Editing a helical minibinder against an ankyrin repeat protein

The target is a set of three ankyrin repeats from Microbulbifer.

Target sequence: MNRDRDLIEAFENLDLAAMRSAIEMGADINCPHPDGGSILSVAVDSAIDSCIQSGGGPGDEELEFVELLLNSGADIFLKFGDSSSAIECAKAYKSVKNIVVYLESFHS

Starting binder: SDFSERLIREIEKILRRAIRFNKKLAKEAGKEIKKAKSEEDKKEIIEKYIELMEKAAERYEAEIEEEYEEAAKEE

Predicted starting complex, target first:
């Protein structure tokens, strides 16, 4: 079984339990996402987009995905090629301040 | 060729984000419908979420069109 693919599929299906299972089975938390960035960077970008499209509700559920990735060792600075890192994505969209503060608390 | 590959990758990113957003809206609609006390309330909830999905689709389509326009400038 490809654990990294299982992790990405679970994220794309918004299935937190399946994500936890893939991580427990050894998925690389820092593997690249098909979008070209880290899984964490895609999760941050998606959380920001969801807030914008929904009219400003912070993504409580989206923050759960970000929190799971961070607690599992996701690197907020990781970049692949010319992609943006998670912290760069968060800083570009300052209106979603909770994500920036949360990512920076893991850096401290 | 790397122009076409870059354009395809950017469109795929937008489509994946759109799919995730629609999955989120579907989950939220289901929660509200379960709490609804009348068929009229359920209908209003459904109409609200359809409108939200349509507005988001318009924004995602605009993003895709912008990617085509930017790619065309590079040719």

Nothing here is measured: every structure and every effect on binding is a computed prediction.

Step 1. The edits are K13M/F21V/R59H. In the binder's first helix, Lys13 hydrogen-bonds to the backbone of target Asp35, and Phe21 rests on target Ser50 and Gln53. From the second helix, Arg59 hydrogen-bonds to that same Gln53. Would the variant bind any differently from the starting design, our running best? Result: Yes, it is predicted to bind far more weakly, and no reliable bound arrangement emerges. Shortening the partners of Gln53 may leave it uncovered, though no single edit can be blamed.

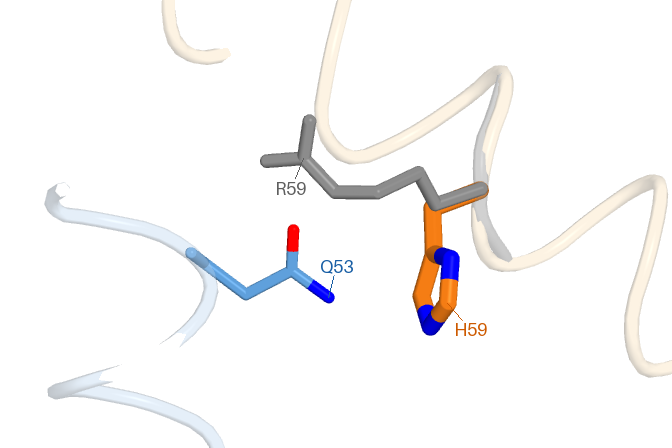
R59H beside target Gln53, overlaid on the earlier pose, with the old side chain gray, the new one orange and the target blue. Throughout, dashed lines are the polar contacts of just the one model drawn; the text goes by what most predictions agree on, which may be fewer bonds.

Step 2. Binder Arg20 lies against target Phe11, Glu12 and Leu14, with a salt bridge to Glu12 and a hydrogen bond to Ser46. Binder Lys23 touches target Leu14 and hydrogen-bonds to Asn13 and the Glu12 backbone. Does binding survive R20L/K23L intact? Result: No, predicted binding weakens sharply, and the binder's placement becomes uncertain. Leucine can supply none of those polar bonds, and losing Arg20's is a plausible cause.

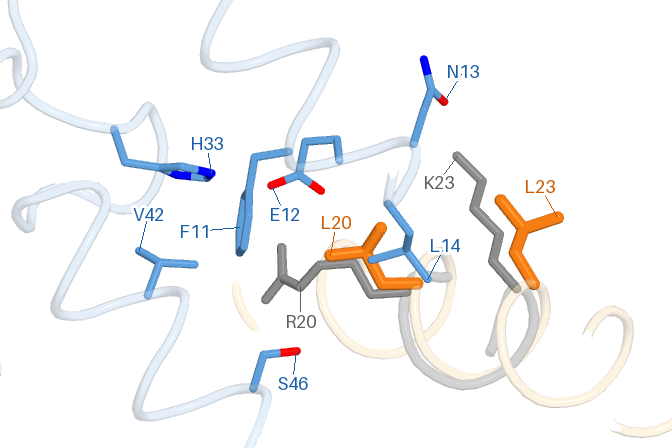
R20L/K23L overlaid on the earlier pose, near target Phe11, Glu12, Asn13, Leu14 and Ser46.

Step 3. Next comes E12D/K23W/R59E. The binder's own Glu12 has no lasting contact, its Lys23 meets target residues Glu12 to Leu14, and its Arg59 holds target Gln53. Is this an improvement or a regression over the running best? Result: A large predicted regression, with no dependable docking. Tryptophan may be too bulky at 23, and Glu59 brings negative charge toward an already acidic surface.

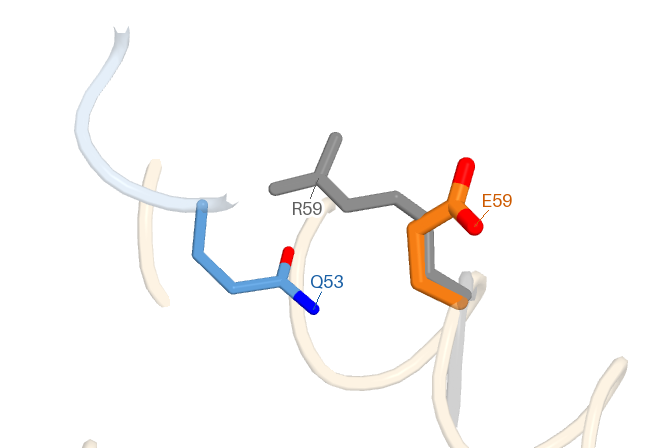
R59E overlaid on the earlier pose, beside target Gln53.

Step 4. Binder Phe21 covers target Ser50 and Gln53, while binder Lys24 hydrogen-bonds to Ser50 and pairs with target Glu62. Does F21L/K24E favour or disfavour binding? Result: It strongly disfavours predicted binding, leaving no trustworthy complex. Glu24 probably turns attraction to Glu62 into repulsion, and leucine offers less flat surface than the ring it replaces.

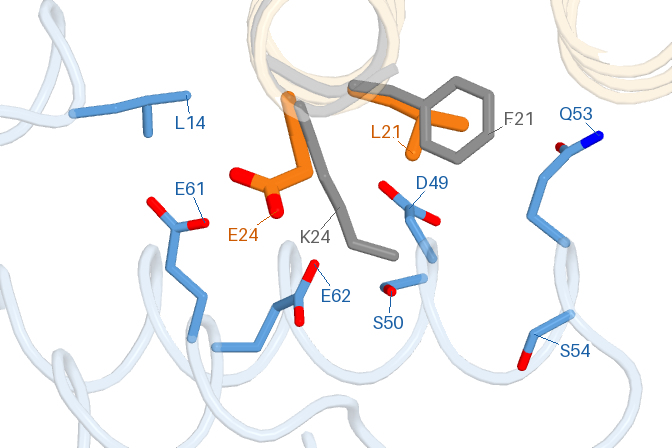
F21L/K24E with target Ser50, Gln53, Glu61 and Glu62.

Step 5. Binder Arg17 forms salt bridges with target Asp45 and Asp49, as binder Arg20 does with Glu12 and Lys24 with Glu62. R17Q/R20Y/K24S: keep or toss? Result: Toss; predicted binding is much worse, and the binder finds no convincing position. Removing so much positive charge at once probably suits this acidic face poorly, although each residue's share is unknown.

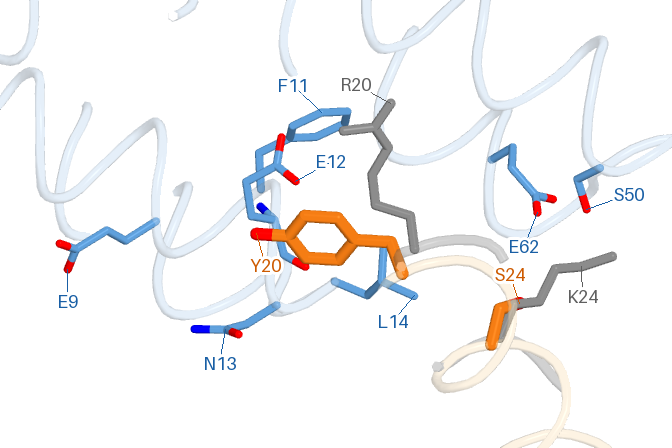
R20Y/K24S overlaid on the earlier pose, near target Phe11, Glu12, Leu14, Ser50 and Glu62.

Step 6. Binder Lys23 still hydrogen-bonds to target Glu12 and Asn13, and binder Gly30 makes no regular contact. How does K23I/G30K affect recognition of the target? Result: Predicted recognition improves, and this becomes the running best. Ile23 gives up the hydrogen bonds and nestles against target Asn13 and Leu14, so a compact nonpolar group seems to suit this spot. Lys30 stays clear of the target, but could help by steadying the helix or adding positive charge.

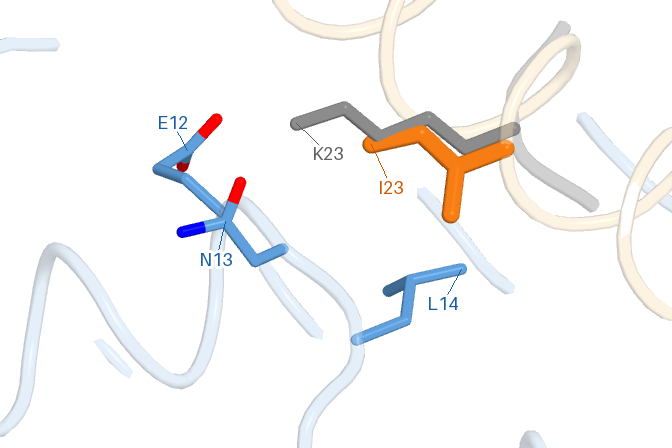
K23I with target Glu12, Asn13 and Leu14.

Step 7. Binder Arg17 pairs with target Asp45 and Asp49. Binder Lys27 pairs with target Glu61 and hydrogen-bonds to the Leu14 backbone. Would R17L/K27N bind any differently from the running best? Result: Yes, far more weakly in the prediction, which cannot settle on a bound position. Asparagine may be too short to reach Lys27's partners, but the edits cannot be separated here.

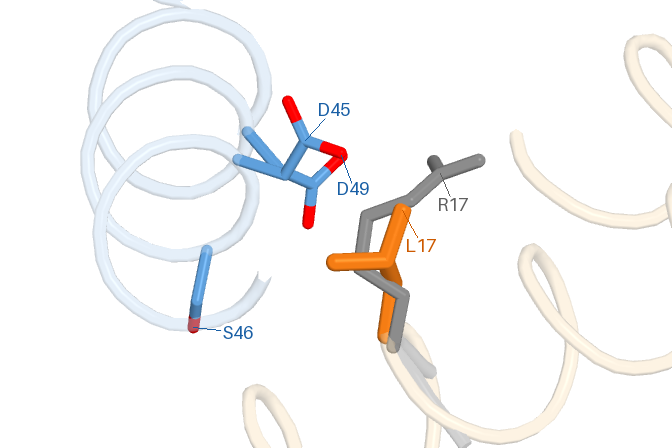
R17L with target Asp45, Ser46 and Asp49.

Step 8. Now consider R17L/I19R. Binder Arg17 again surrenders its bridges to target Asp45 and Asp49, and binder Ile19 has no consistent contact. Does binding survive intact? Result: Yes, and it is predicted to improve, so both edits are carried forward. Leu17 lies against target Ser46 and Asp49, while Arg19 hydrogen-bonds to Asn13 and the Glu12 backbone, once the partners of binder Lys23. Arg17 is therefore dispensable in this setting: either K27N did the damage in step 7, or Arg19 compensates here.

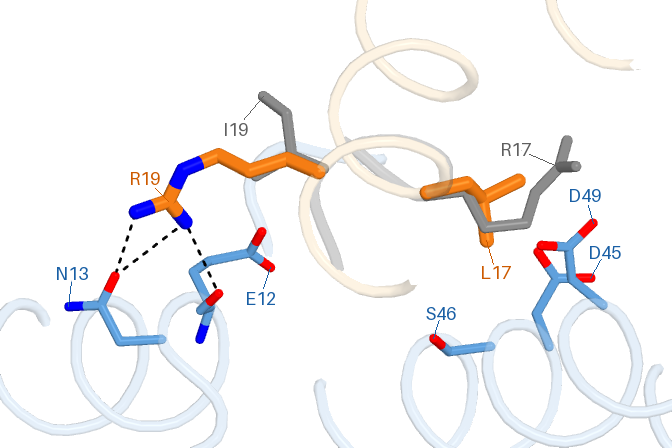
R17L/I19R with target Glu12, Asn13, Asp45, Ser46 and Asp49.

Step 9. The edits are R9F/K27R/L52I. Binder Arg9 and, in the second helix, Leu52 have no stable contacts, while Lys27 links target Leu14 and Glu61. Is the variant an improvement or a regression? Result: A predicted improvement, and the new running best. Phe9 leans on target Asp35. Arg27 drops the Glu61 bridge but lies along Leu14 and hydrogen-bonds to the Asn13 and Leu14 backbones. Ile52 grazes target Gln53, which gains binder Ala56 as a neighbour but loses its backbone bond to binder Arg59. Broader coverage of the target's loops may explain the gain.

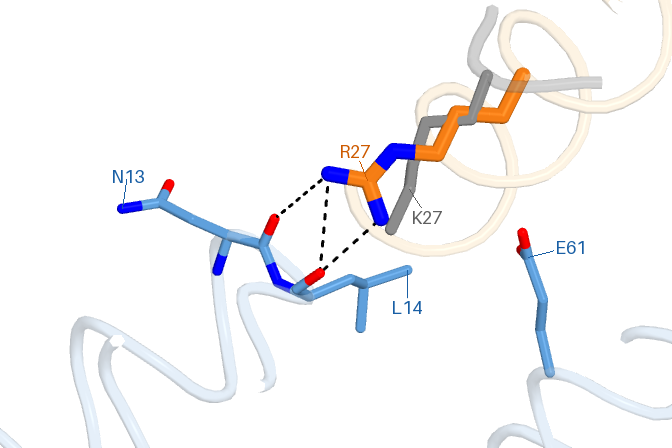
K27R with target Asn13, Leu14 and Glu61.

Step 10. Binder Lys24 now touches target Leu14, hydrogen-bonds to Ser46 and Ser50, and pairs with Glu62. Binder Glu28 has no persistent contact, and binder Glu63 sits near the like-charged target Asp49. Does K24M/E28K/E63R favour or disfavour binding? Result: It favours predicted binding, and all the edits stay. Met24 spreads across target Leu14, Ser46, Ser50, Glu61 and Glu62, while Lys28 takes over the Glu62 salt bridge. Arg63 only brushes Asp49, but presumably relieves repulsion. Binder Ile52 also reaches target Ser54, and Arg27 lets go of Asn13. Position 24 apparently can do without charge when a neighbour supplies it.

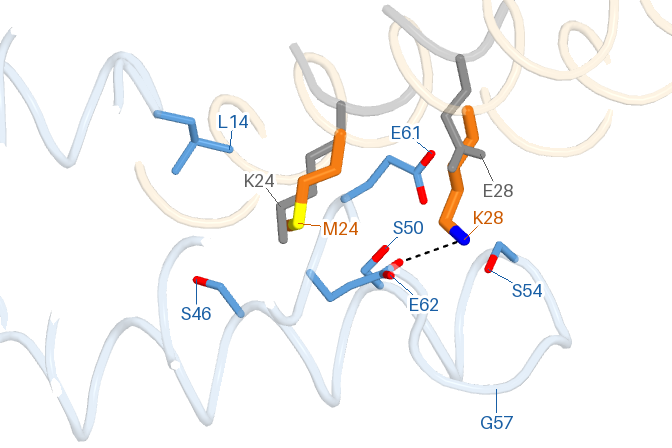
K24M/E28K with target Leu14, Ser46, Ser50, Glu61 and Glu62.

Step 11. Binder Leu17 contacts target Ser46 and Asp49, Phe21 covers Ser50 and Gln53, and Ile23 meets Asn13 and Leu14. L17V/F21M/I23F: keep or toss? Result: Toss; predicted binding falls steeply. Met21 and Phe23 retain their predecessors' partners, but Val17 only skims target Asp35 and Asp49. Binder Phe9 loses Asp35, and Arg20 and Arg27 loosen their hold on Leu14. A smaller residue at 17 and a larger one at 23 may seat the helix less well.

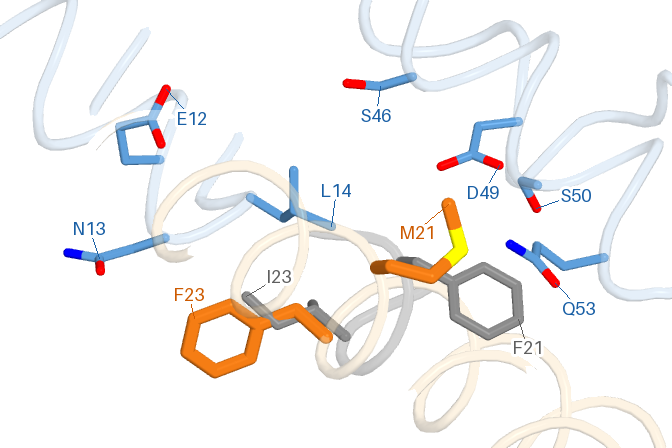
F21M/I23F with target Asn13, Leu14, Asp49, Ser50 and Gln53.

Step 12. Binder Arg16 touches target Pro34 and pairs with Asp35, Phe21 rests on Ser50 and Gln53, and Lys28 touches Glu61 and pairs with Glu62. What does R16K/F21Y/K28L do to recognition? Result: Predicted recognition suffers badly. Lys16 keeps the Asp35 bridge but leaves Pro34, and Tyr21 adds a hydrogen bond to target Ser54. Leu28 touches Glu61 but cannot pair with Glu62, and binder Arg20 loses a bridge to Asp35. The lost charge pairs probably outweigh the new bond.

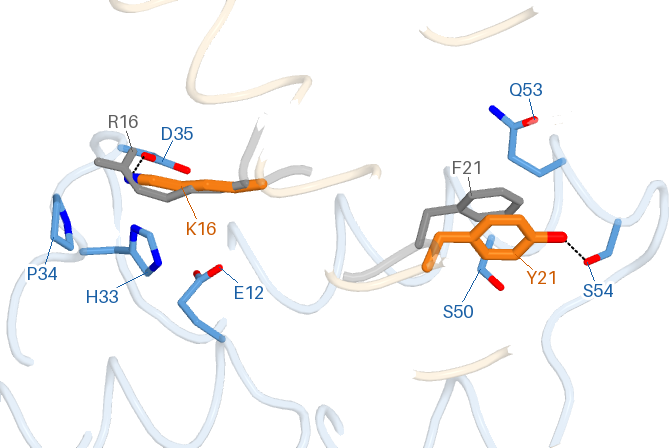
R16K/F21Y with target Pro34, Asp35, Ser50, Gln53 and Ser54.

Step 13. Binder Arg27 holds target Leu14, while in the second helix Arg59 hydrogen-bonds to Gln53 and Tyr60 both bonds to and lies against Asp49. Would R27L/R59Y/Y60H bind any differently from the running best? Result: Yes, more weakly by prediction, though the drop is less severe than the earlier ones. Leu27 loses touch with the target, Tyr59 rests on Gln53 without bonding, and His60 keeps only the hydrogen bond to Asp49. As in step 7, position 27 may need a long side chain that donates hydrogen bonds.

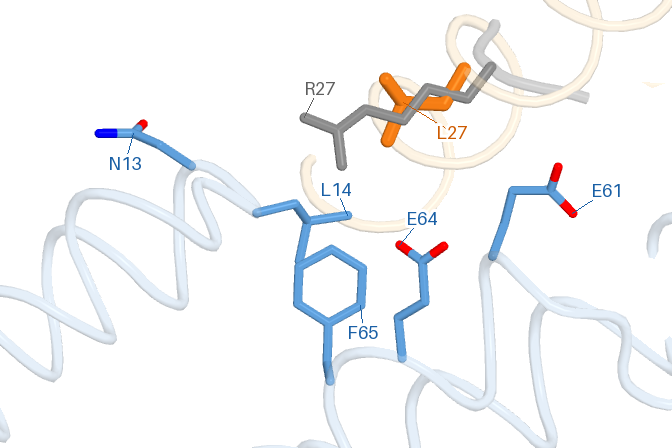
R27L with target Asn13, Leu14 and Glu61.

Step 14. Binder Lys13 lies on target Asp35, Leu17 on Ser46 and Asp49, and Ile23 on Asn13 and Leu14. Does binding survive K13L/L17N/I23W intact? Result: No, predicted binding weakens greatly, with no credible docked structure. Tryptophan may crowd position 23, as suspected in step 3, though lost charge at 13 or lost nonpolar surface at 17 could matter as much.

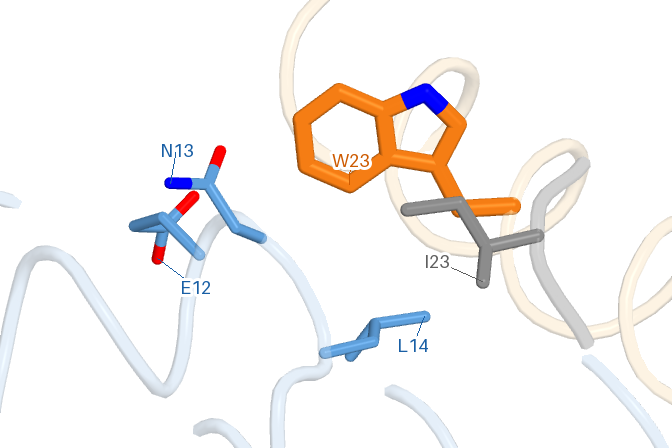
I23W with target Glu12, Asn13 and Leu14.

Step 15. In the binder's second helix, Ala56 sits against target Gln53 and Arg63 just reaches Asp49. Is A56L/R63Y an improvement or a regression? Result: A large predicted regression. Leu56 still meets Gln53, and Tyr63 has no lasting partner. Binder Ile52 leaves target Ser54, and Tyr60 no longer lies against Asp49. Leucine may wedge the helix outward, and the lost positive charge may add to the cost.

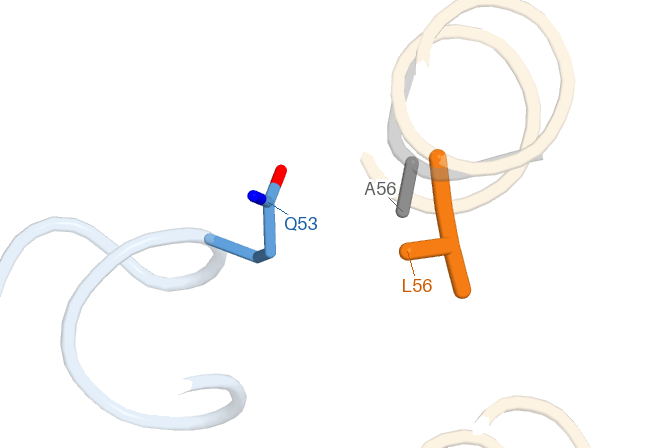
A56L beside target Gln53.

Step 16. Binder Ile23 contacts target Asn13 and Leu14, and binder Arg63 lightly touches Asp49. Does I23Y/R63Y favour or disfavour binding? Result: It heavily disfavours predicted binding, and the binder shifts. Tyr23 scarcely reaches target Glu12, while Tyr63 settles against the target's Ile52 and Tyr93. Binder Phe9 and Lys13 both leave Asp35. The new aromatic contacts seem to come at the expense of the original fit.

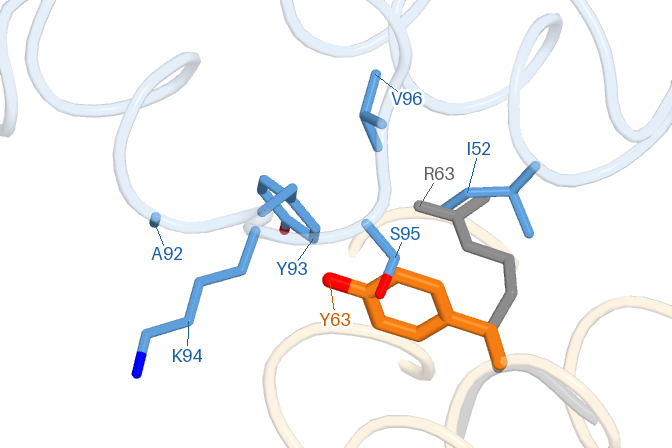
R63Y with target Ile52 and Tyr93, the old binder overlaid on the new pose.

Step 17. Binder Arg20 contacts target Phe11 and Leu14, hydrogen-bonds to Ser46, and pairs with Glu12 and Asp35. Binder Ala56 adjoins target Gln53. R20Q/A56M: keep or toss? Result: Toss; predicted binding is far worse. Gln20 keeps Phe11, Leu14 and Ser46 but forms no salt bridges, and binder Arg19 loses the Glu12 backbone. Met56 hardly meets Gln53, and binder Ile52 again leaves Ser54. Both lost charge at 20 and excess bulk at 56 would fit the earlier steps.

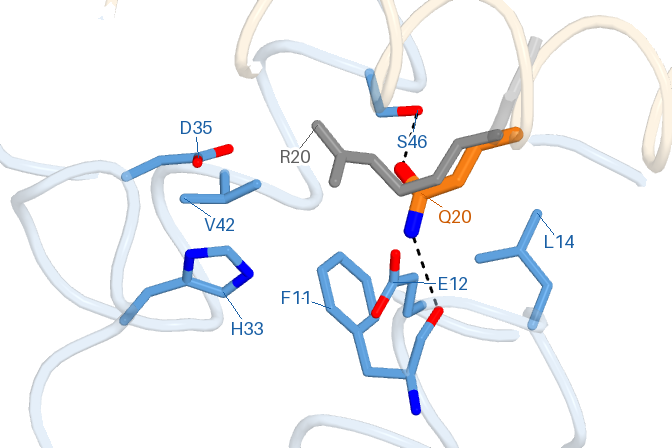
R20Q with target Phe11, Glu12, Leu14, Asp35 and Ser46.

The best design overall comes from step 10 and carries R9F/R17L/I19R/K23I/K24M/K27R/E28K/G30K/L52I/E63R. It is predicted to bind far better than the start, with a confidently modelled interface.

Final binder: SDFSERLIFEIEKILRLARRFNIMLARKAKKEIKKAKSEEDKKEIIEKYIEIMEKAAERYEARIEEEYEEAAKEE

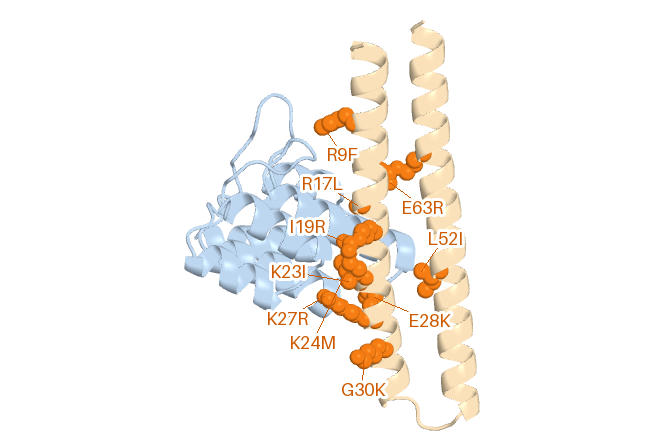
The final complex, with the target pale blue, the binder pale orange and the changed side chains as orange spheres.

What does this target want? Because edits always came in groups, each preference is an inference. The predictions favour a first helix with positive charges facing the target's acids: Arg20 between Glu12 and Asp35, Lys13 and Arg16 at Asp35, and Lys28 and Lys31 toward Asp60, Glu61 and Glu62. Long hydrogen-bond donors at binder positions 19 and 27 hold the target's Glu12 to Leu14 stretch. Among these, nonpolar side chains do well: Phe9 at target Asp35, Leu17 over Ser46 and Asp49, Phe21 over Ser50 and Gln53, and Ile23 and Met24 around Leu14. In the second helix, the predictions favour Ile52, a small Ala56 and Arg59 around target Gln53 and Ser54, with Tyr60 and Arg63 near Asp49. They disfavour acidic residues facing this surface, aromatics at 23 or 63, bulk at 56, shorter side chains at 27, and replacing Arg20 or Phe21.